# Mutating a minibinder against a SnoaL-like domain-containing protein

The target is a SnoaL-like domain-containing protein from Actinomycetota.

Target sequence: MPADPETTVAGLWAALSDRDWDRLQTFLAPDCIYLDVPVGPAAAARGPEDIVKRLKIGIAPLAAYENFPGLMVSNGVDVMYEHSEQWRWPTGESALLPFVSVHRVSDGKITLWKDYWDMGALANHAPPSWLEDFANADMSWVFDATGLV

Starting binder sequence: MSEKVLKLLKTKKNIEELKKVLKKFLEFYKKQEFTDPFEKARNKAAIKALEKIIEKIDNGELEPQEIINSVYFALSFAPEPEGFDEFIEEAKK

Co-folded model of the target and the binder:
């Protein structure tokens, strides 16, 4: 009997909070689409391996990464999860990023992962070096999900 | 802003055309005068990212789709300056 959608989503975020990339992947369907809504669907990621590549660009460099749970509601398939993230860079900057994640769950696996957040809350606090380093990142993960999500 | 950037970059057919557009972006962002300290920092970071991408192009390190992906992603975090829509239309030419 598959876990309810809320339990699956809570497991995903617990794994991500630990930056446990192997455990994170166990919650993702093979064709799961991940995107940051402020970035847009043209730079989405598909599948557990590419989603991890994308996530690492953002949070692997952080000195500290914390998730604070909030309201979670479900219609039995979709989950809306209000929460927040505290980012701390090794150079001393910090950002508190209010977040809503929207997930779809099928057969105990996440098939859709959309993160709604404010670009200013992140970009206005990040060190310029973090933004500059996107030029060095592996972009092989990019999947154009325009029209699919 | 990011969608307009992507559309523009996708109109270019080879690395030399992409590089010319990237140089136009670089000149555009270098002319911006932001009063907010955070927007200034984001603009400077966008300039540095574009310079690095051009360096990688010159070193033969990137294929066209990698260039498009790198610019699109990096500029997603840049501030949207005044005159951006006009710049995009002019850069298409």
């Amino acid at each position: 009997m598959p876990a309810d959608p809320e339990t699956t989503v809570a497991g995903l975020w617990a794994a991500l909070s630990d930056r446990d990339w192997d455990r994170l992947q166990t919650f993702l369907a093979p064709d799961c689409i991940y995107l940051d809504v402020p970035v847009g669907p043209a730079a989405a990621a598909r599948g557990p391996e590419d989603i991890v590549k994308r996530l690492k660009i953002g949070i692997a460099p952080l000195a500290a990464y914390e998730n604070f749970p909030g309201l979670m509601v479900s219609n039995g398939v979709d989950v809306m999860y209000e929460h927040s993230e505290q980012w701390r860079w090794p150079t001393g900057e910090s950002a508190l990023l209010p977040f809503v994640s929207v997930h779809r769950v099928s057969d105990g696996k996440i098939t859709l992962w959309k993160d709604y957040w404010d670009m200013g809350a992140l970009a206005n606090h990040a060190p310029p070096s973090w933004l500059e380093d996107f030029a060095n990142a592996d972009m092989s993960w990019v999947f154009d999900a325009t029209g699919l999500v | 802003m990011s969608e307009k950037v992507l559309k523009l970059l996708k109109t270019k057919k080879n690395i030399e055309e992409l590089k010319k557009v990237l140089k136009k972006f670089l000149e555009f962002y270098k002319k911006q005068e932001f009063t907010d300290p955070f927007e200034k920092a984001r603009n400077k970071a966008a300039i540095k990212a574009l310079e690095k991408i051009i360096e990688k192009i010159d070193n033969g390190e990137l294929e066209p789709q990698e260039i498009i992906n790198s610019v699109y992603f990096a500029l997603s975090f840049a501030p949207e300056p005044e005159g951006f829509d006009e710049f995009i239309e002019e850069a298409k030419k």

Every structure and binding effect described here is computed, not measured.

## Trial 1: tyrosine in place of Phe73

With tyrosine in place of the binder's Phe73, predicted binding deteriorates sharply. The phenylalanine, on helix 4, rests against the target's Val39, Arg54, Ile57, Phe134, Met139 and Trp141. Tyrosine keeps only Phe134 and Met139, which suggests that its added hydroxyl is hard to accommodate in this largely nonpolar pocket.

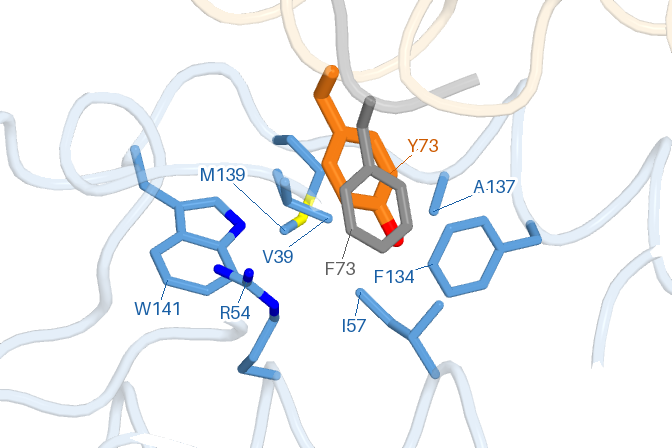
Tyrosine (orange) in place of Phe73 (gray), with target residues in blue, including Val39, Ile57, Phe134 and Met139. Throughout, dashed lines are the polar contacts of just the one model drawn; a bond that most other predictions lack is treated as absent in the text.

## Trial 2: tryptophan in place of Phe73

Predicted affinity is compromised with tryptophan in place of the binder's Phe73. The larger ring reaches most of the same pocket and hydrogen-bonds to the backbone of the target's Phe134, but it loses Ile57. The binder's Lys52 and Ile53 also leave the target's Ala135, so the extra bulk may disturb the surrounding fit.

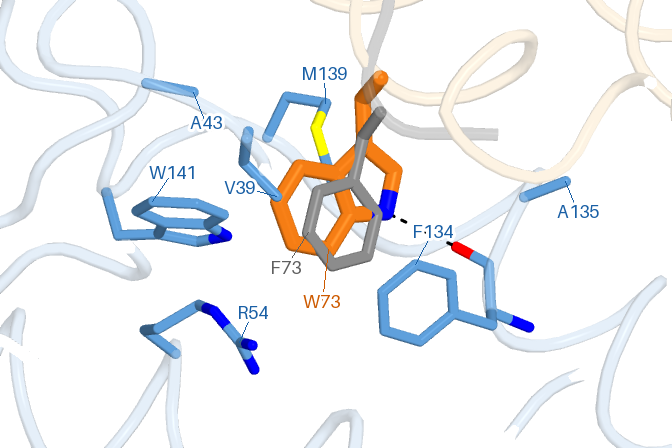
Tryptophan in place of Phe73, with the target's Val39, Arg54, Phe134, Ala135 and Trp141.

## Trial 3: arginine in place of Lys10

Introduce arginine in place of the binder's Lys10 and the prediction is an improvement in binding. Both side chains form a salt bridge from helix 1 to the target's Asp144, but arginine's broad, flat charged group may pair better with the carboxylate. Another salt bridge appears between the binder's Lys48 and the target's Glu132. Arg10 is carried forward.

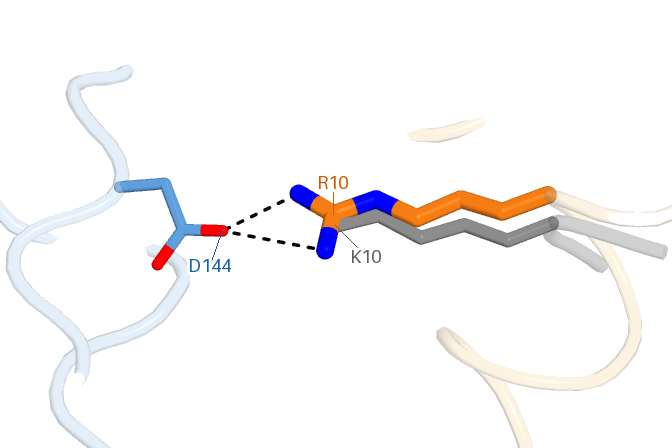
Arginine in place of Lys10, with the target's Asp144.

## Trial 4: leucine in place of Ser2, lysine in place of Glu16

With leucine in place of the binder's Ser2 and lysine in place of its Glu16, binding is predicted to improve on the best design so far. Ser2 grazes the target's Val39, and leucine lightly brushes both Pro38 and Val39. Position 16, on helix 2, has no lasting target contact before or after. These contacts explain little, and neither mutation can be credited alone. Both are carried forward.

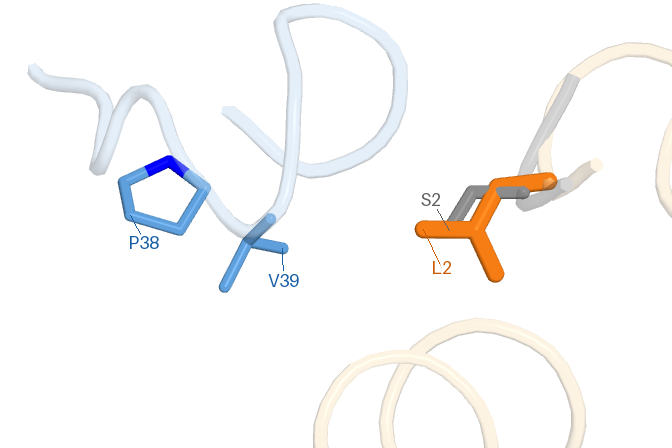
Leucine in place of Ser2, with the target's Pro38 and Val39.

## Trial 5: asparagine in place of Phe38, arginine in place of Ser70

Modelled binding deteriorates badly with asparagine in place of the binder's Phe38 and arginine in place of its Ser70. Asn38 keeps the ring's contact with the target's Asn124 and adds a hydrogen bond to the Ala123 backbone. Where Ser70 only skims the target's Met139, arginine lies against it and bonds to the Ala137 backbone.

Meanwhile, the binder's Arg42 and Lys56 lose their hydrogen bonds to the target's Asn124 and Ala135, respectively. The new bonds seem to come at the expense of existing ones.

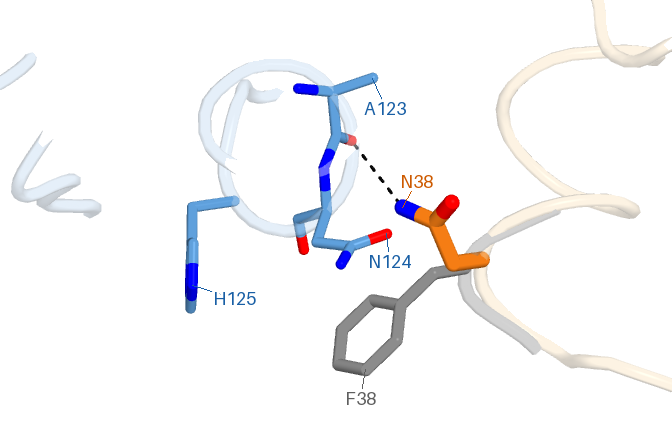
Asparagine in place of Phe38, with the target's Ala123, Asn124 and His125.

## Trial 6: serine in place of Asn69, leucine in place of Phe87

Expected affinity is severely compromised with serine in place of the binder's Asn69 and leucine in place of its Phe87. Asn69, on helix 4, hydrogen-bonds to the backbone of the target's Met139 and touches both Met139 and Val142. Serine retains only Val142. Position 87, on helix 5, makes no stable target contact either way, though this pairing cannot separate the two effects.

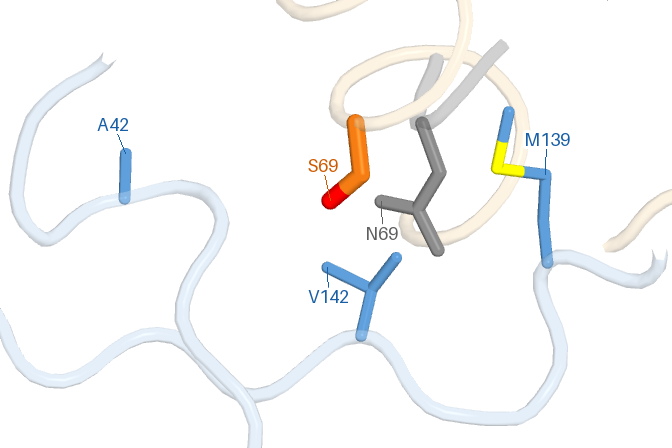
Serine in place of Asn69, with the target's Ala42, Met139 and Val142.

## Trial 7: serine in place of Asn69

Put serine in place of the binder's Asn69 on its own, and predicted binding falls steeply. The hydrogen bond and packing with the target's Met139 vanish again, with no changes elsewhere. This mutation is enough for a large loss, probably because serine is too short to reach the backbone as asparagine's amide does.

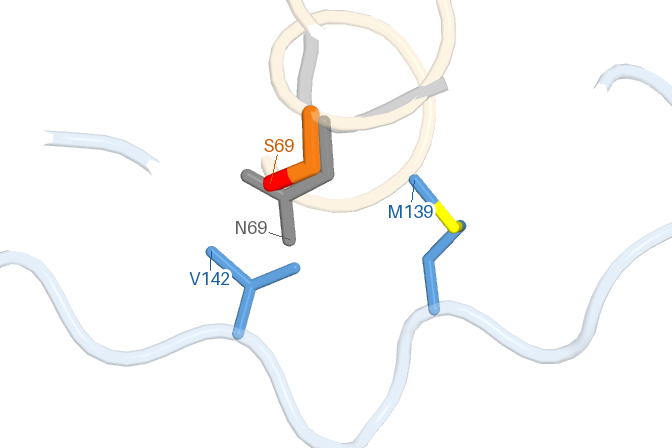
Serine in place of Asn69, with the target's Met139 and Val142.

## Trial 8: asparagine in place of Phe38, serine in place of Asn69

For asparagine in place of the binder's Phe38 plus serine in place of its Asn69, the computed verdict is much weaker binding than the best design so far. Asn38 bonds to the backbone of the target's Ala123, and Ser69 to that of Ala42. These bonds apparently cannot make up for the binder's Ser69 missing the target's Met139 and its Arg42 letting go of Asn124.

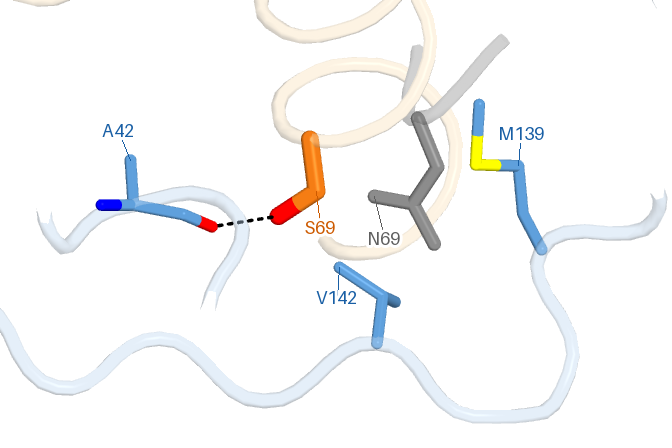
Serine in place of Asn69 in the double mutant, with the target's Ala42, Met139 and Val142.

## Trial 9: glycine in place of Ala49

Predicted binding deteriorates greatly with glycine in place of the binder's Ala49. The alanine, on helix 3, only grazes the target's Glu132 and Ala135, and glycine is similarly marginal near Ala135 and Asn136. Yet the binder shifts on the target, and its Lys52 and Ile53 lose the target's Ala135. Glycine makes helices more flexible, so the cost may lie in a less firmly shaped helix 3.

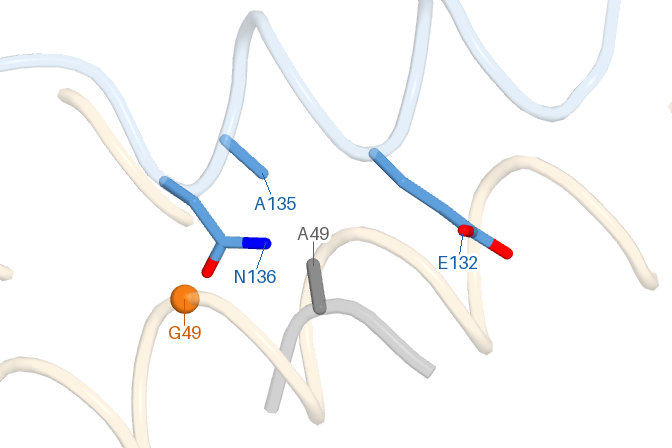
Glycine in place of Ala49, with the target's Glu132, Ala135 and Asn136.

## Trial 10: asparagine in place of Phe38

Modelled affinity is heavily compromised with asparagine alone in place of the binder's Phe38. It again bonds to the backbone of the target's Ala123, while the binder's Arg42 loses its packing and hydrogen bond with the target's Asn124. That loss accompanies every Asn38 variant, suggesting that the aromatic ring helps hold this stretch of helix 3 where Arg42 can engage.

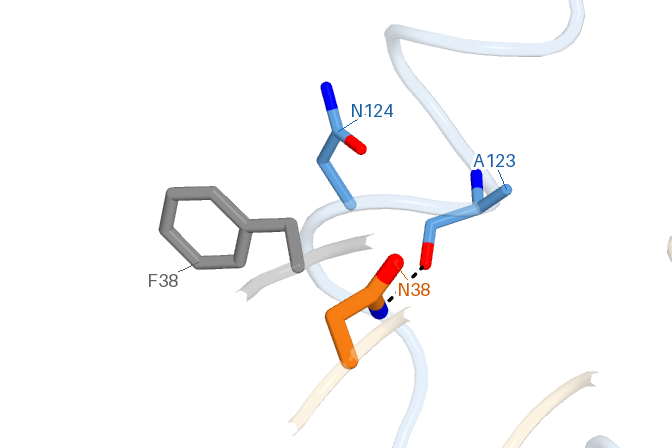
Asparagine in place of Phe38, with the target's Ala123 and Asn124.

## Trial 11: glycine in place of Ala49, arginine in place of Ser70

Combine glycine in place of the binder's Ala49 with arginine in place of its Ser70, and you get a predicted decline in binding. Gly49 stays marginal, while Arg70 leans on the target's Met139 and bonds to the backbones of Asn136 and Ala137. The binder's Ile53 and Lys56 lose the target's Ala135, and its Phe73 loses Ile57. The decline is milder than with glycine alone, so arginine may partly compensate.

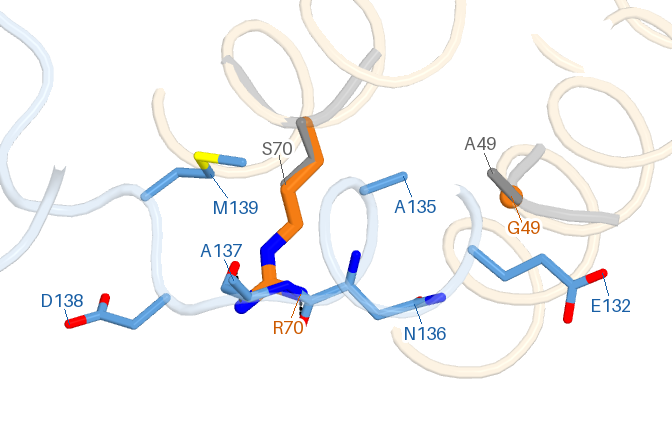
Arginine in place of Ser70 and glycine in place of Ala49, with the target's Ala135, Asn136, Ala137 and Met139.

## Trial 12: valine in place of Phe73

With valine in place of the binder's Phe73, the prediction is about level with the best design so far. Valine keeps the target's Phe134 and Met139 and adds Ala135, but gives up the rest of the pocket. New contacts from helix 3 to the target's Pro128 and Asn136 may offset this. The pocket seems to accept a small nonpolar group more readily than a larger ring bearing a polar atom. Phe73 stays.

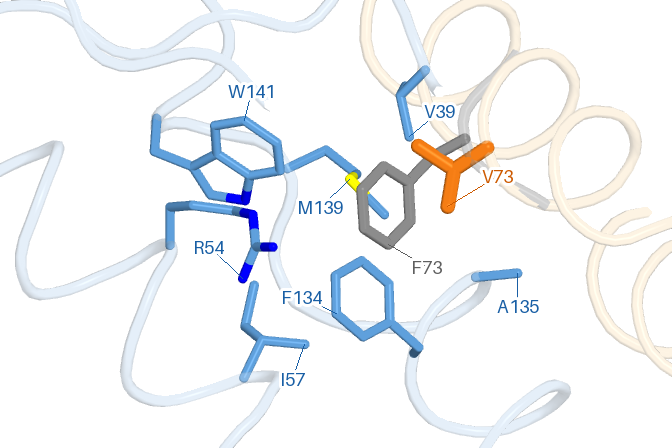
Valine in place of Phe73, with the target's Val39, Ile57, Phe134, Ala135 and Met139.

## Trial 13: glycine in place of Ala49, serine in place of Asn69

Computed binding deteriorates sharply with glycine in place of the binder's Ala49 and serine in place of its Asn69. Ser69 misses the target's Met139, and the binder's Lys52 and Ile53 come away from the target's Ala135. These losses echo the single mutants, and neither mutation rescues the other.

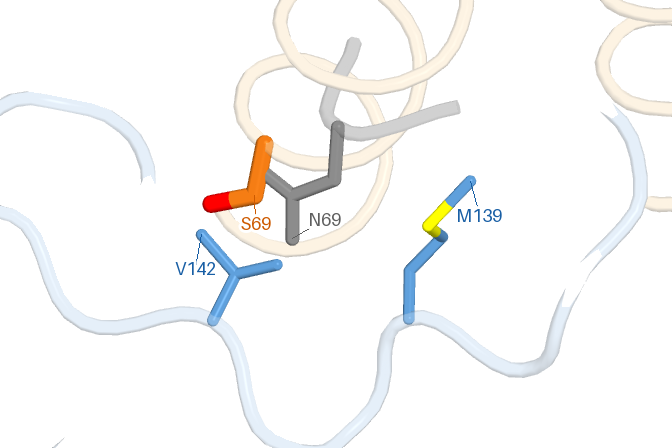
Serine in place of Asn69 in the double mutant, with the target's Met139 and Val142.

## Trial 14: valine in place of Arg42, leucine in place of Ala49

Predicted affinity is badly compromised with valine in place of the binder's Arg42 and leucine in place of its Ala49. Arg42 lies against the target's Ala123 and Asn124 and hydrogen-bonds to the latter, which valine's side chain cannot do. The variant has no reliable modelled placement, however, so its contacts are unknown and neither mutation can be singled out.

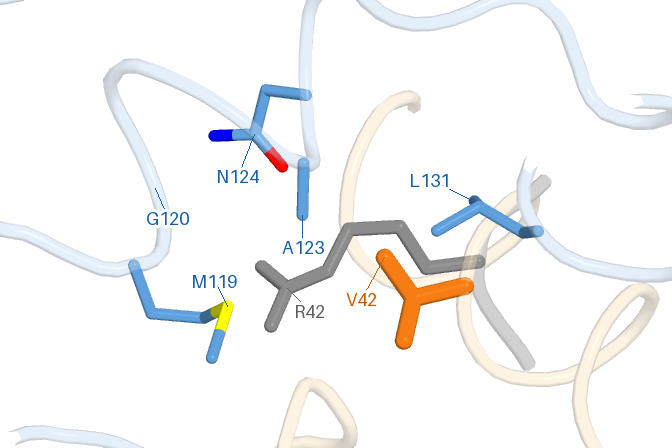
Valine in place of Arg42, overlaid on the earlier design's pose, with the target's Met119, Ala123, Asn124 and Leu131.

## Trial 15: tyrosine in place of Ala49

Introduce tyrosine in place of the binder's Ala49 and predicted binding hardly shifts. The ring settles against the target's Phe134 and Ala135, and the binder's Lys52 gains salt bridges to the target's Glu132 and Asp133. These gains may be cancelled by the binder's Lys56 losing its bond to Ala135 and its Asn69 no longer packing against Met139. There seems to be room for a ring here, but Ala49 stays.

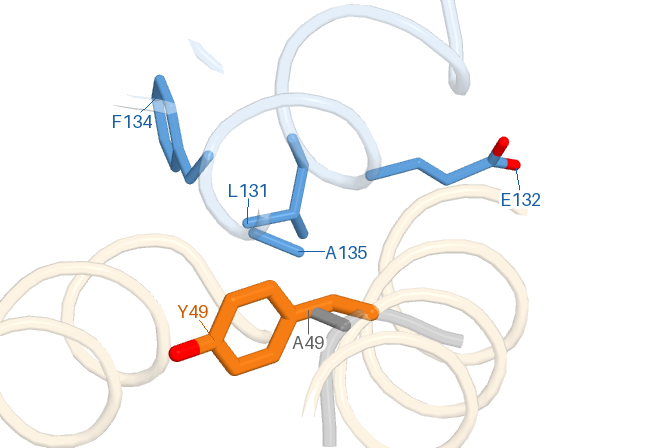
Tyrosine in place of Ala49, with the target's Leu131, Glu132, Phe134 and Ala135.

## Trial 16: isoleucine in place of Arg10

For isoleucine in place of the binder's Arg10, the computed call is weaker binding than the best design so far. The salt bridge to the target's Asp144 disappears, and the uncharged side chain finds no lasting partner. Alongside lysine and arginine, this points to a preference for a long, positively charged residue.

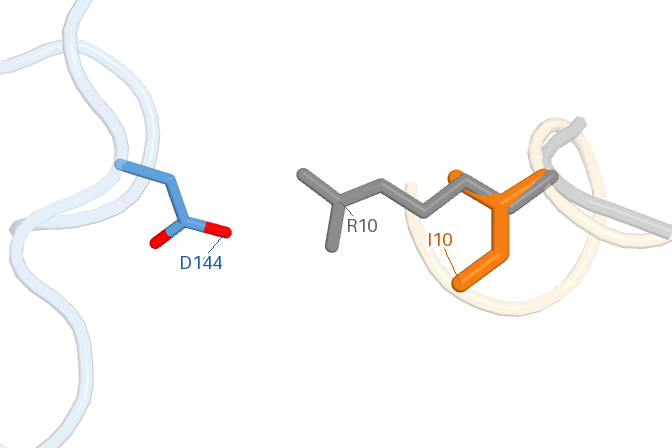
Isoleucine in place of Arg10, with the target's Asp144.

## Trial 17: alanine in place of Glu39, glutamate in place of Phe77

Modelled binding deteriorates severely with alanine in place of the binder's Glu39 and glutamate in place of its Phe77. Binder position 39 has no persistent target contact in either form. Phe77 nestles among the target's Val39, Met119, Trp130, Leu131 and Phe134, whereas glutamate just brushes Ala123 and the binder moves. A charge is probably ill suited to this hydrophobic patch, although neither mutation is tested alone.

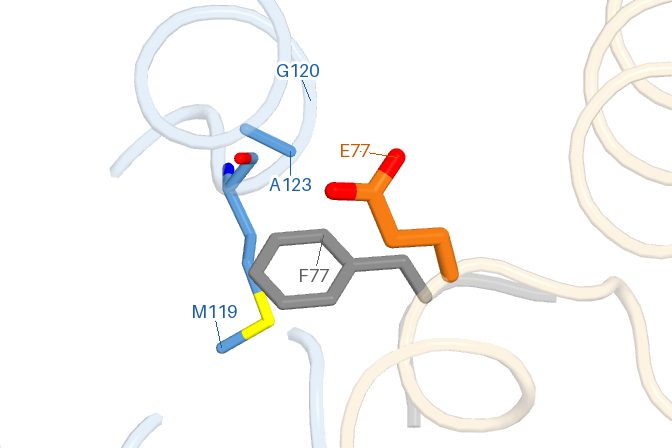
Glutamate in place of Phe77, with the old binder overlaid on the new pose and the target's Met119, Gly120 and Ala123.

## The best design and what the target wants

The best design comes from trial 4 and carries Leu2, Arg10 and Lys16. It is predicted to bind far better than the starting binder, with a confidently modelled interface.

Final binder sequence: MLEKVLKLLRTKKNIKELKKVLKKFLEFYKKQEFTDPFEKARNKAAIKALEKIIEKIDNGELEPQEIINSVYFALSFAPEPEGFDEFIEEAKK

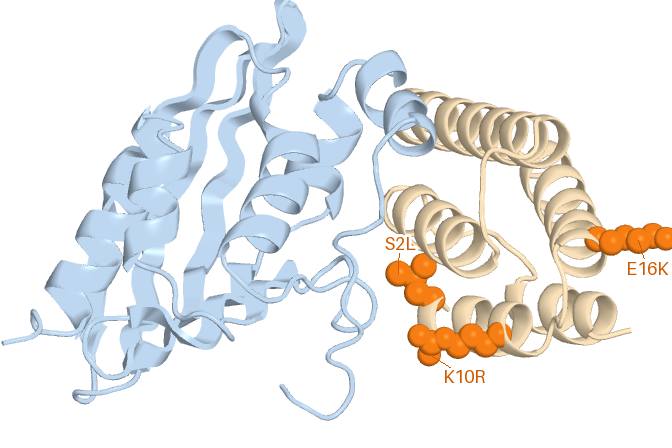
The final complex, with the target pale blue, the binder pale orange and the side chains that differ from the start as orange spheres.

The predictions favor a nonpolar center on binder helix 4. Phe73 and Phe77 cover the target's hydrophobic surface around Val39 and Phe134, with valine a comparable option at 73. Beside them, position 69 does better with asparagine, which reaches the backbone of the target's Met139.

On binder helix 3, they favor keeping Phe38 and Arg42 against the target's Asn124, and alanine or tyrosine at 49, near the target's Ala135. At the edges, the binder's positive charges meet the target's acids: Arg10 with Asp144, and Lys48 with Glu132. Leu2 and Lys16 are supported only as a pair.

The predictions argue against tyrosine or tryptophan at binder position 73, serine at 69, asparagine at 38, glycine at 49, isoleucine at 10 and, less certainly, a negative charge at 77. They also give little reward for new hydrogen bonds that displace existing contacts.